# Nanobody mutations at the surface of Pseudomonas PilZ

The nanobody covers a patch of the Pseudomonas pilus assembly protein PilZ made up of a loop with exposed proline and phenylalanine rings, neighboring strands, and both ends of the chain shown. Hydrophobic side chains there are bordered by acidic ones and arginines.

Target sequence: MSATSVNSPAQLDYGLDTPTGRITRSAECRIGLEQVENDPFCFAIRVPAPLPEDLEQARTLVLRVEGRRLQGTVRHSERLEDDSLRLVVEPD

Starting nanobody: QWQLVESGGGLVQAGGSLRLSCTASGFTYPISTMGWYRQTAGNEREWVAFILAGFLEFYADSVKGRFTISRDNAKNTVYLQMNSLKPEDTAVYYCAARAYYDRGGEIIRERYWGQGTPVTVSS

Here is the predicted structure of the unmutated complex.
């Protein structure tokens, strides 16, 4: 069975590079967890709107969901037709 | 010095079951991800099932509902329970692992494969 989740409460700590340095931001969201079809070493999260405006620029992510912790590097992100954001993450 | 040692392959009739295992030893760094690929003659390897970050289970569509992956993190051992086997599951099954380490603030990720264990499913 796929470990797909549609709507789970989660805490996101995400890292951003800004012109003045690196910062970390936090958000509480509901997320879906998804497989990455052609890369079993990565997972994806889907964050529905409303979502933090700067989440799309995240370079790193610490995700706390269902009592578990995932940490990794954001490989890319994509804004979807329903205004949700899909982040592909390679875990550490 | 590192090893990935697979076992559990063999010959089985369609509808049958096999359980594969793979133990990682001799790794200096944590193994964050383990899983299985398979390969038939003349084709590229295709992924089958993976456990990411020690708990997150992913399955290829062709095996969902029939295969179950599990991991004993203390033993660095991954298992693939294969039920309702079909002739098209015939392949060499390779254990895969990924370790990571921090080198001066940079995360280095390295992939490793075992030598494979053959599975033949007869009709």
């Amino acid at each position: 069975m796929s470990a797909t989740s549609v709507n789970s409460p989660a805490q996101l700590d995400y890292g951003l590079d800004t012109p003045t340095g690196r910062i970390t931001r936090s958000a509480e969201c509901r997320i879906g967890l998804e497989q990455v079809e052609n890369d079993p070493f990565c997972f994806a999260i889907r964050v529905p709107a409303p979502l933090p405006e700067d989440l799309e620029q995240a370079r790193t992510l610490v995700l706390r969901v269902e009592g578990r912790r995932l940490q990794g590097t954001v490989r890319h992100s994509e804004r979807l037709e329903d205004d949700s954001l899909r982040l592909v993450v390679e875990p550490d | 010095q590192w090893q990935l040692v697979e076992s559990g392959g063999g010959l089985v009739q369609a509808g049958g079951s096999l359980r594969l295992s793979c133990t990682a030893s001799g790794f200096t760094y944590p193994i964050s991800t383990m899983g299985w690929y398979r390969q038939t003659a003349g084709n590229e390897r295709e992924w089958v099932a993976f456990i990411l970050a020690g708990f997150l289970e992913f399955y290829a569509d062709s095996v969902k509902g029939r295969f179950t992956i599990s991991r004993d993190n203390a033993k660095n051992t991954v298992y693939l329970q294969m039920n309702s086997l079909k002739p098209e599951d015939t392949a060499v099954y390779y254990c895969a692992a990924r370790a990571y380490y921090d080198r001066g603030g940079e995360i280095i990720r390295e992939r490793y494969w075992g030598q494979g264990t053959p599975v033949t499913v007869s009709s």

All structures are models, and every gain, loss or retention of binding is computed rather than measured. Residues are numbered sequentially along each chain, without an antibody scheme. Each design is made from, and compared with, the parent sequence, meaning the best one so far.

## L52Y/F58K

L52Y/F58K, in CDR2, is predicted to weaken binding greatly. Tyrosine keeps leucine's contacts with target F41 and P91 and bonds to the P40 backbone, but loses C42. Lysine gives up target E34 and F43 while bonding to the backbone of V36, D39 and C42. The new hydrogen bonds apparently cannot offset the altered packing, though either mutation could be responsible.

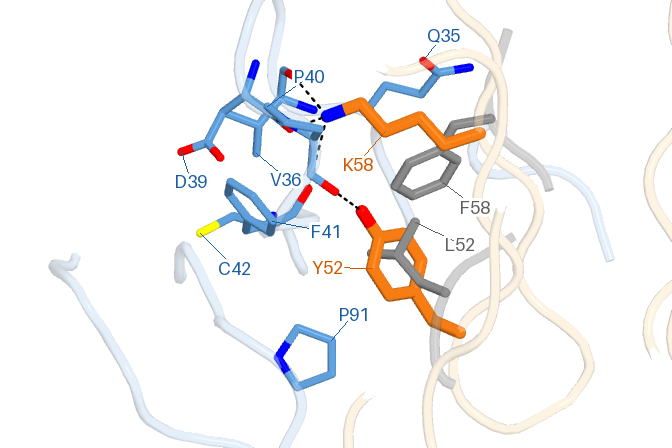
L52Y/F58K beside target Q35, P40, F41, C42 and P91, with old side chains gray, new ones orange and target residues blue. Only one of the repeated predictions is pictured each time, with dashes for its possible hydrogen bonds; the text goes by what most predictions agree on, which may be fewer bonds.

## Y59L

Y59L is predicted to leave binding about the same and is not kept. This CDR2 residue loses contact with target M1, which binder F55 and E57 pick up. Its hydrogen bond to target Q35 comes from the backbone and survives, which may explain the tolerance.

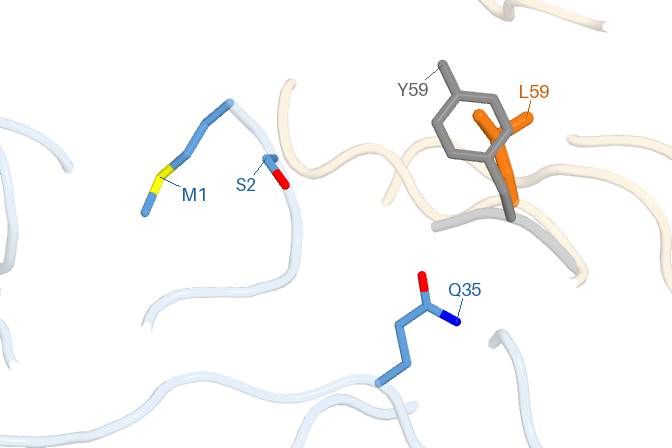
Y59L with target M1, S2 and Q35.

## F55Y/Y100F

Predicted binding hardly changes with F55Y/Y100F, so the parent sequence stays. In CDR2, Y55 still lies against target R68 and L70, adding M1 and a hydrogen bond to the R69 backbone. In CDR3, F100 meets target D92 as tyrosine does. Both rings remain, and neither hydroxyl appears decisive.

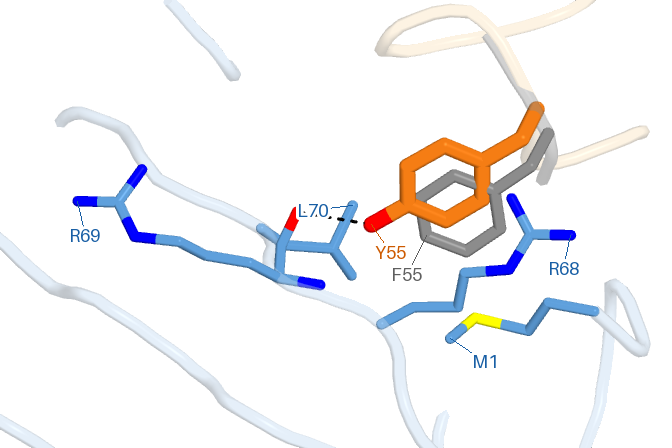
F55Y near target M1, R68, R69 and L70.

## L56F/R111I

L56F/R111I is predicted to weaken binding. In CDR2, leucine rests on target F43, whereas phenylalanine meets M1, L33 and L70 instead. In CDR3, I111 still touches target F41, but binder R109 loses its bonds to the target backbone at E90 and P91. Either disturbance could account for the decline.

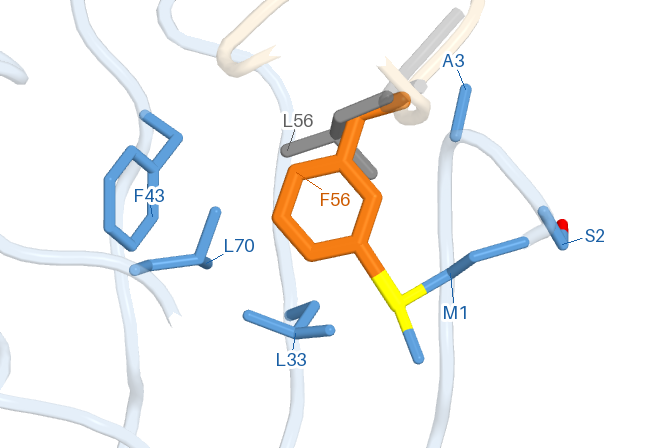
L56F among target M1, L33, F43 and L70.

## T33V

T33V has essentially no effect on predicted binding and is not carried forward. Threonine and valine are similar in shape, and both touch target F41 from CDR1, suggesting that this contact does not need the hydroxyl.

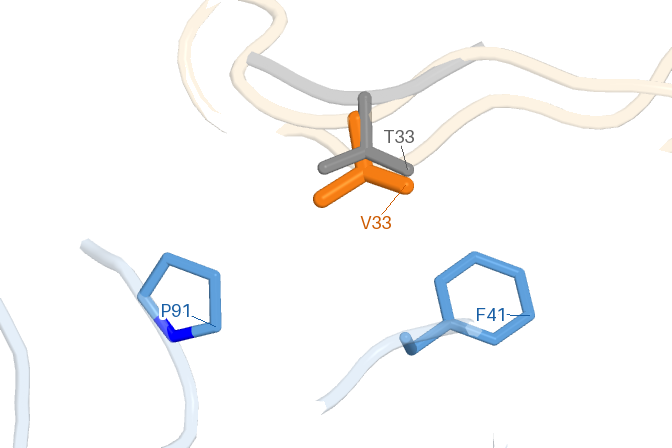
T33V beside target F41 and P91.

## F50Y

F50Y is predicted to weaken binding sharply. In the parent sequence, this CDR2 phenylalanine sits against target P40 and F41. A hydroxyl may be hard to accommodate in that nonpolar contact, but the mutant cannot be placed reliably on the target, so the reason is uncertain.

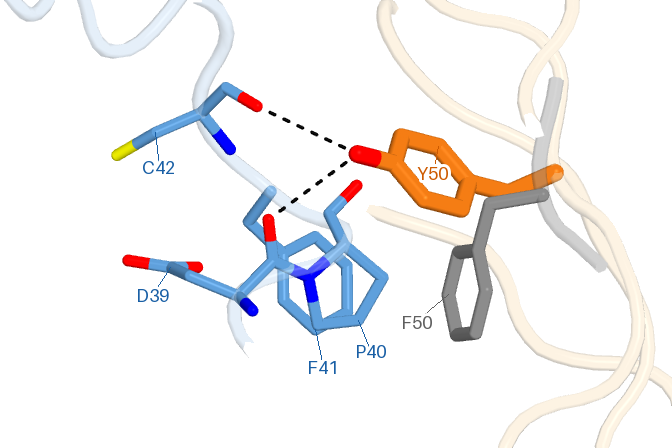
F50Y with target D39, P40, F41 and C42.

## F58Y/R98F

Much weaker binding is predicted for F58Y/R98F. Y58 retains target Q35 and F43 and bonds to the C42 backbone. In CDR3, F98 touches target P40 and F41 but cannot replace arginine's salt bridge to E90 or its bond to the P91 backbone. The nanobody also shifts position. Losing the arginine is a plausible cause, although it is not tested alone.

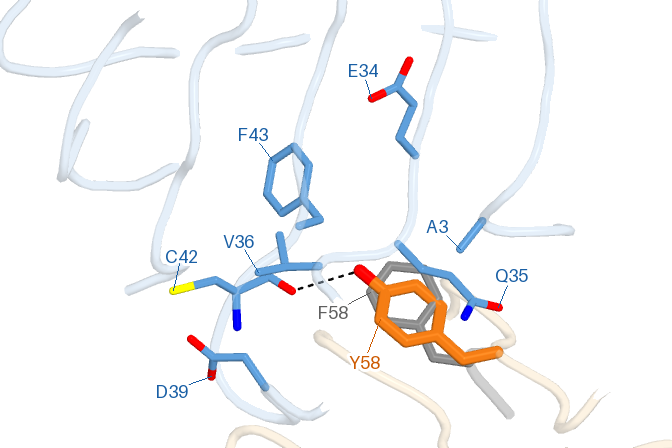
F58Y near target A3, Q35, C42 and F43.

## E57I/R109Y

E57I/R109Y is predicted to strengthen binding, and this design becomes the parent sequence. In CDR2, residue 57 only grazes the target's N-terminus before and after. In CDR3, tyrosine keeps arginine's bond to the target P91 backbone and rests against D92, but loses the D92 salt bridge and bonds to T73 and E90. Binder Y37 and F55 gain contacts with target P40 and M1, respectively. On balance, the contacts do not clearly explain the gain.

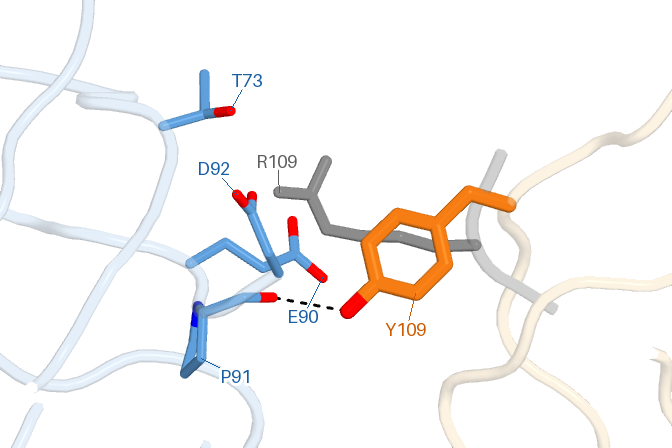
R109Y beside target T73, E90, P91 and D92.

## I107P

I107P is predicted to strengthen binding and joins the parent sequence. Isoleucine has no lasting contact with the target, and proline only brushes target T73, so the effect is probably indirect. Proline restricts the backbone and may favor a useful CDR3 shape. Binder R98 now bonds to the backbone of target P91 and D92 and no longer sits near the like-charged R75, although binder Y109 loses its own bond to P91.

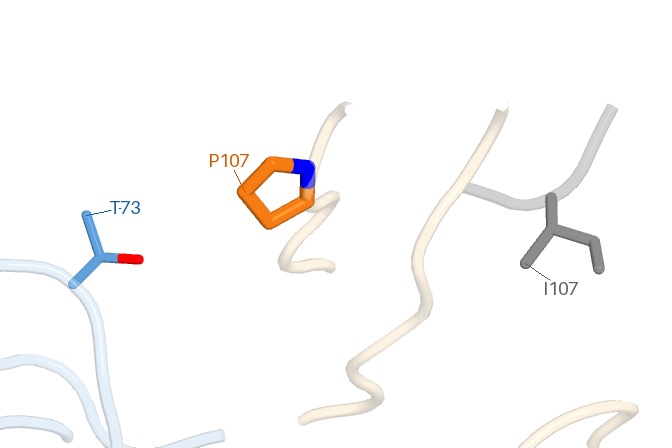
I107P near target T73, with the old binder laid onto the new pose.

## I57Y/F58Q

With I57Y/F58Q, binding is predicted to strengthen, and both CDR2 mutations are carried forward. Y57 forms backbone-to-backbone hydrogen bonds with target M1 and A3, which isoleucine scarcely reaches, and binder F55 also pairs with M1. Q58 gives up target L33, E34 and F43 but bonds to the P40 backbone. Better engagement of exposed target backbone may explain the gain, which cannot be assigned to either mutation alone.

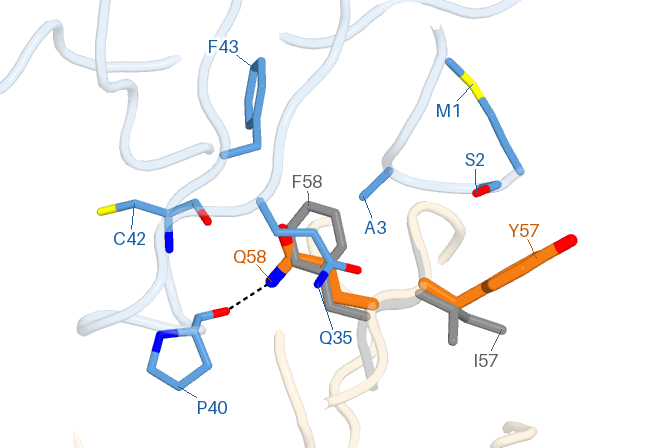
I57Y/F58Q with target M1, A3, Q35, P40 and F43.

## Y109N/R111H

Y109N/R111H, in CDR3, is predicted to weaken binding. In the current parent sequence, Y109 lies across target T73, R75 and E90 and hydrogen-bonds to T73, E90 and D92, while R111 forms salt bridges with target D39 and E90. Both replacements hydrogen-bond to E90, but that seems a poor substitute for the broad ring contact and charge pairing.

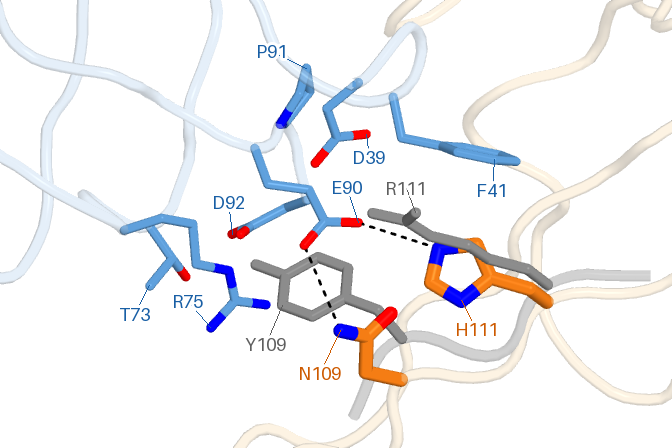
Y109N/R111H among target D39, F41, T73, R75, E90 and D92.

## Y109T

Y109T alone is predicted to weaken binding. Threonine, apparently too short, maintains none of tyrosine's target contacts. Binder R98 also loses its bond to the target D92 backbone and again lies near the positive R75. The tyrosine therefore seems to support its CDR3 neighbor as well as touching the target.

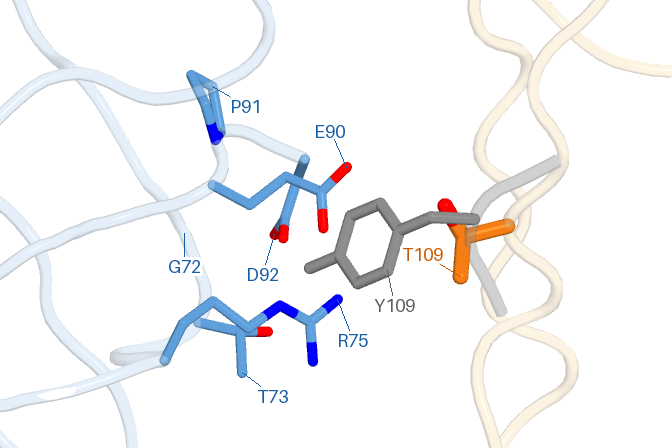
Y109T near target T73, R75, E90 and D92.

## Y109A/R111S

Binding is predicted to weaken with Y109A/R111S. Alanine only skims target E90, and serine target F41. The ring contacts and salt bridges disappear, and new contacts from binder A53 and F55 in CDR2 do not appear to compensate.

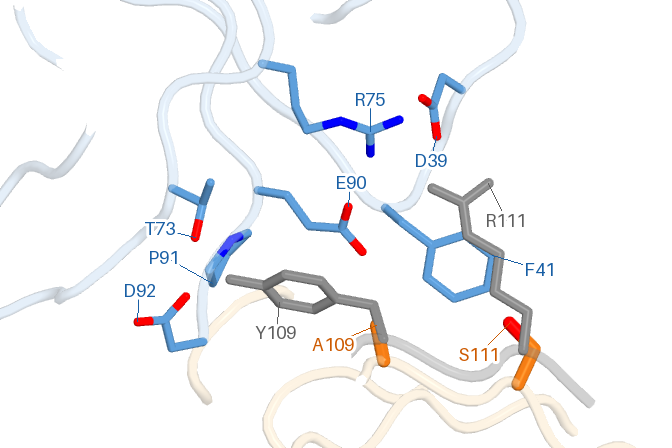
Y109A/R111S with target D39, F41, T73, E90 and D92.

## F55V/Q58F

F55V/Q58F is predicted to weaken binding. Valine keeps target L70 but loses M1 and R68. The restored F58 regains target F43 at the cost of the P40 backbone bond, and binder Y57 and Y59 lose bonds to target A3 and Q35, respectively. CDR2 seems less well seated, though the share of each mutation is unknown.

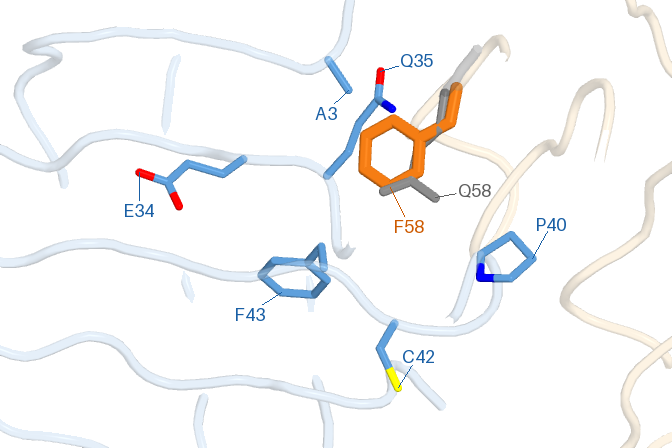
Q58F beside target A3, Q35, P40 and F43.

## L52P

L52P is predicted to weaken binding severely. Leucine nestles against target F41, C42 and P91. Proline has less reach and may distort the CDR2 backbone, but there is no dependable model of the complex to support that explanation.

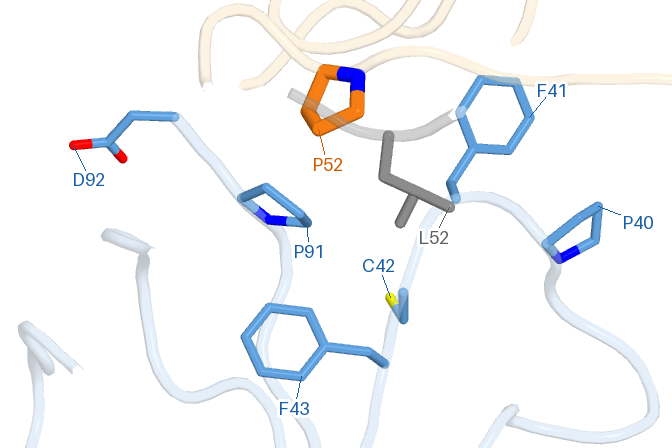
L52P near target F41, C42 and P91.

## L56W

For L56W, binding is predicted to weaken greatly. Tryptophan keeps leucine's contacts with target M1, A3 and F43 and adds L33 and L70, while binder R98 loses its bond to the target D92 backbone. The contacts alone do not explain so large a drop. Crowding is possible and would also fit the design containing L56F.

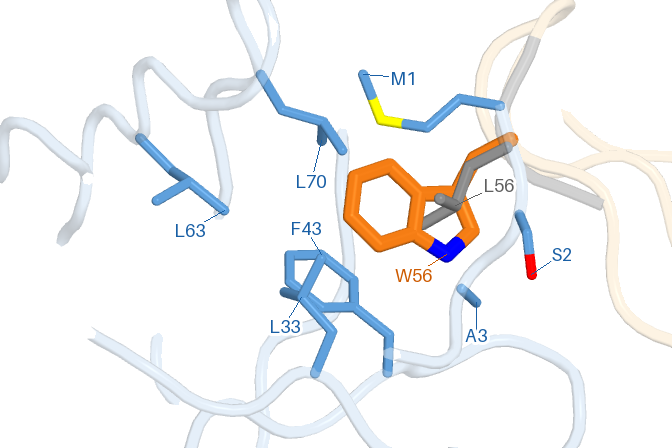
L56W among target M1, A3, L33, F43 and L70.

## E57Y/F58Q/I107P/R109Y

The best design overall carries E57Y/F58Q/I107P/R109Y and is predicted to bind far more strongly than the starting nanobody.

Final sequence: QWQLVESGGGLVQAGGSLRLSCTASGFTYPISTMGWYRQTAGNEREWVAFILAGFLYQYADSVKGRFTISRDNAKNTVYLQMNSLKPEDTAVYYCAARAYYDRGGEPIYERYWGQGTPVTVSS

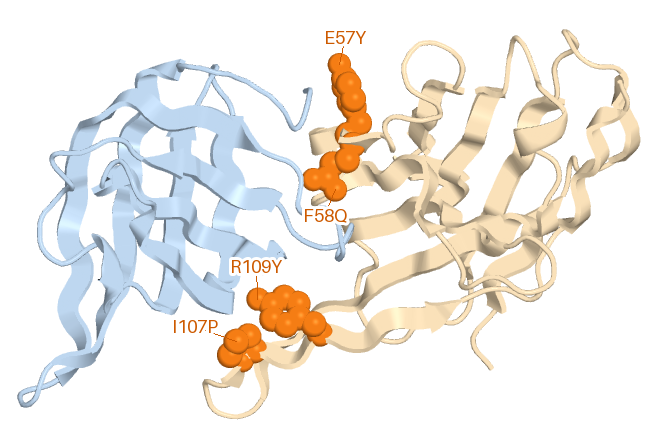
The final complex, with the target pale blue, the binder pale orange and side chains that differ from the start as orange spheres.

## What the predictions favor against PilZ

The predictions favor a largely hydrophobic cradle for target P40 and F41, formed by binder T33, Y37, W47, F50 and L52, with the modestly sized L56 against target F43. Further along CDR2, they favor an aromatic residue at 55 and the Y57/Q58 pair, which hydrogen-bond to the target backbone at the N-terminus and P40.

In CDR3, the favored arrangement has arginines at 98 and 111 facing the target's acidic residues, proline at 107, and a tyrosine at 109 that spans target T73, R75 and E90. The evidence for the arginines comes only from paired mutations.

T33V, Y59L and F55Y/Y100F are tolerated without predicted benefit. The clearest things to avoid are a hydroxyl on the ring at 50, proline at 52, tryptophan at 56 and a short side chain at 109.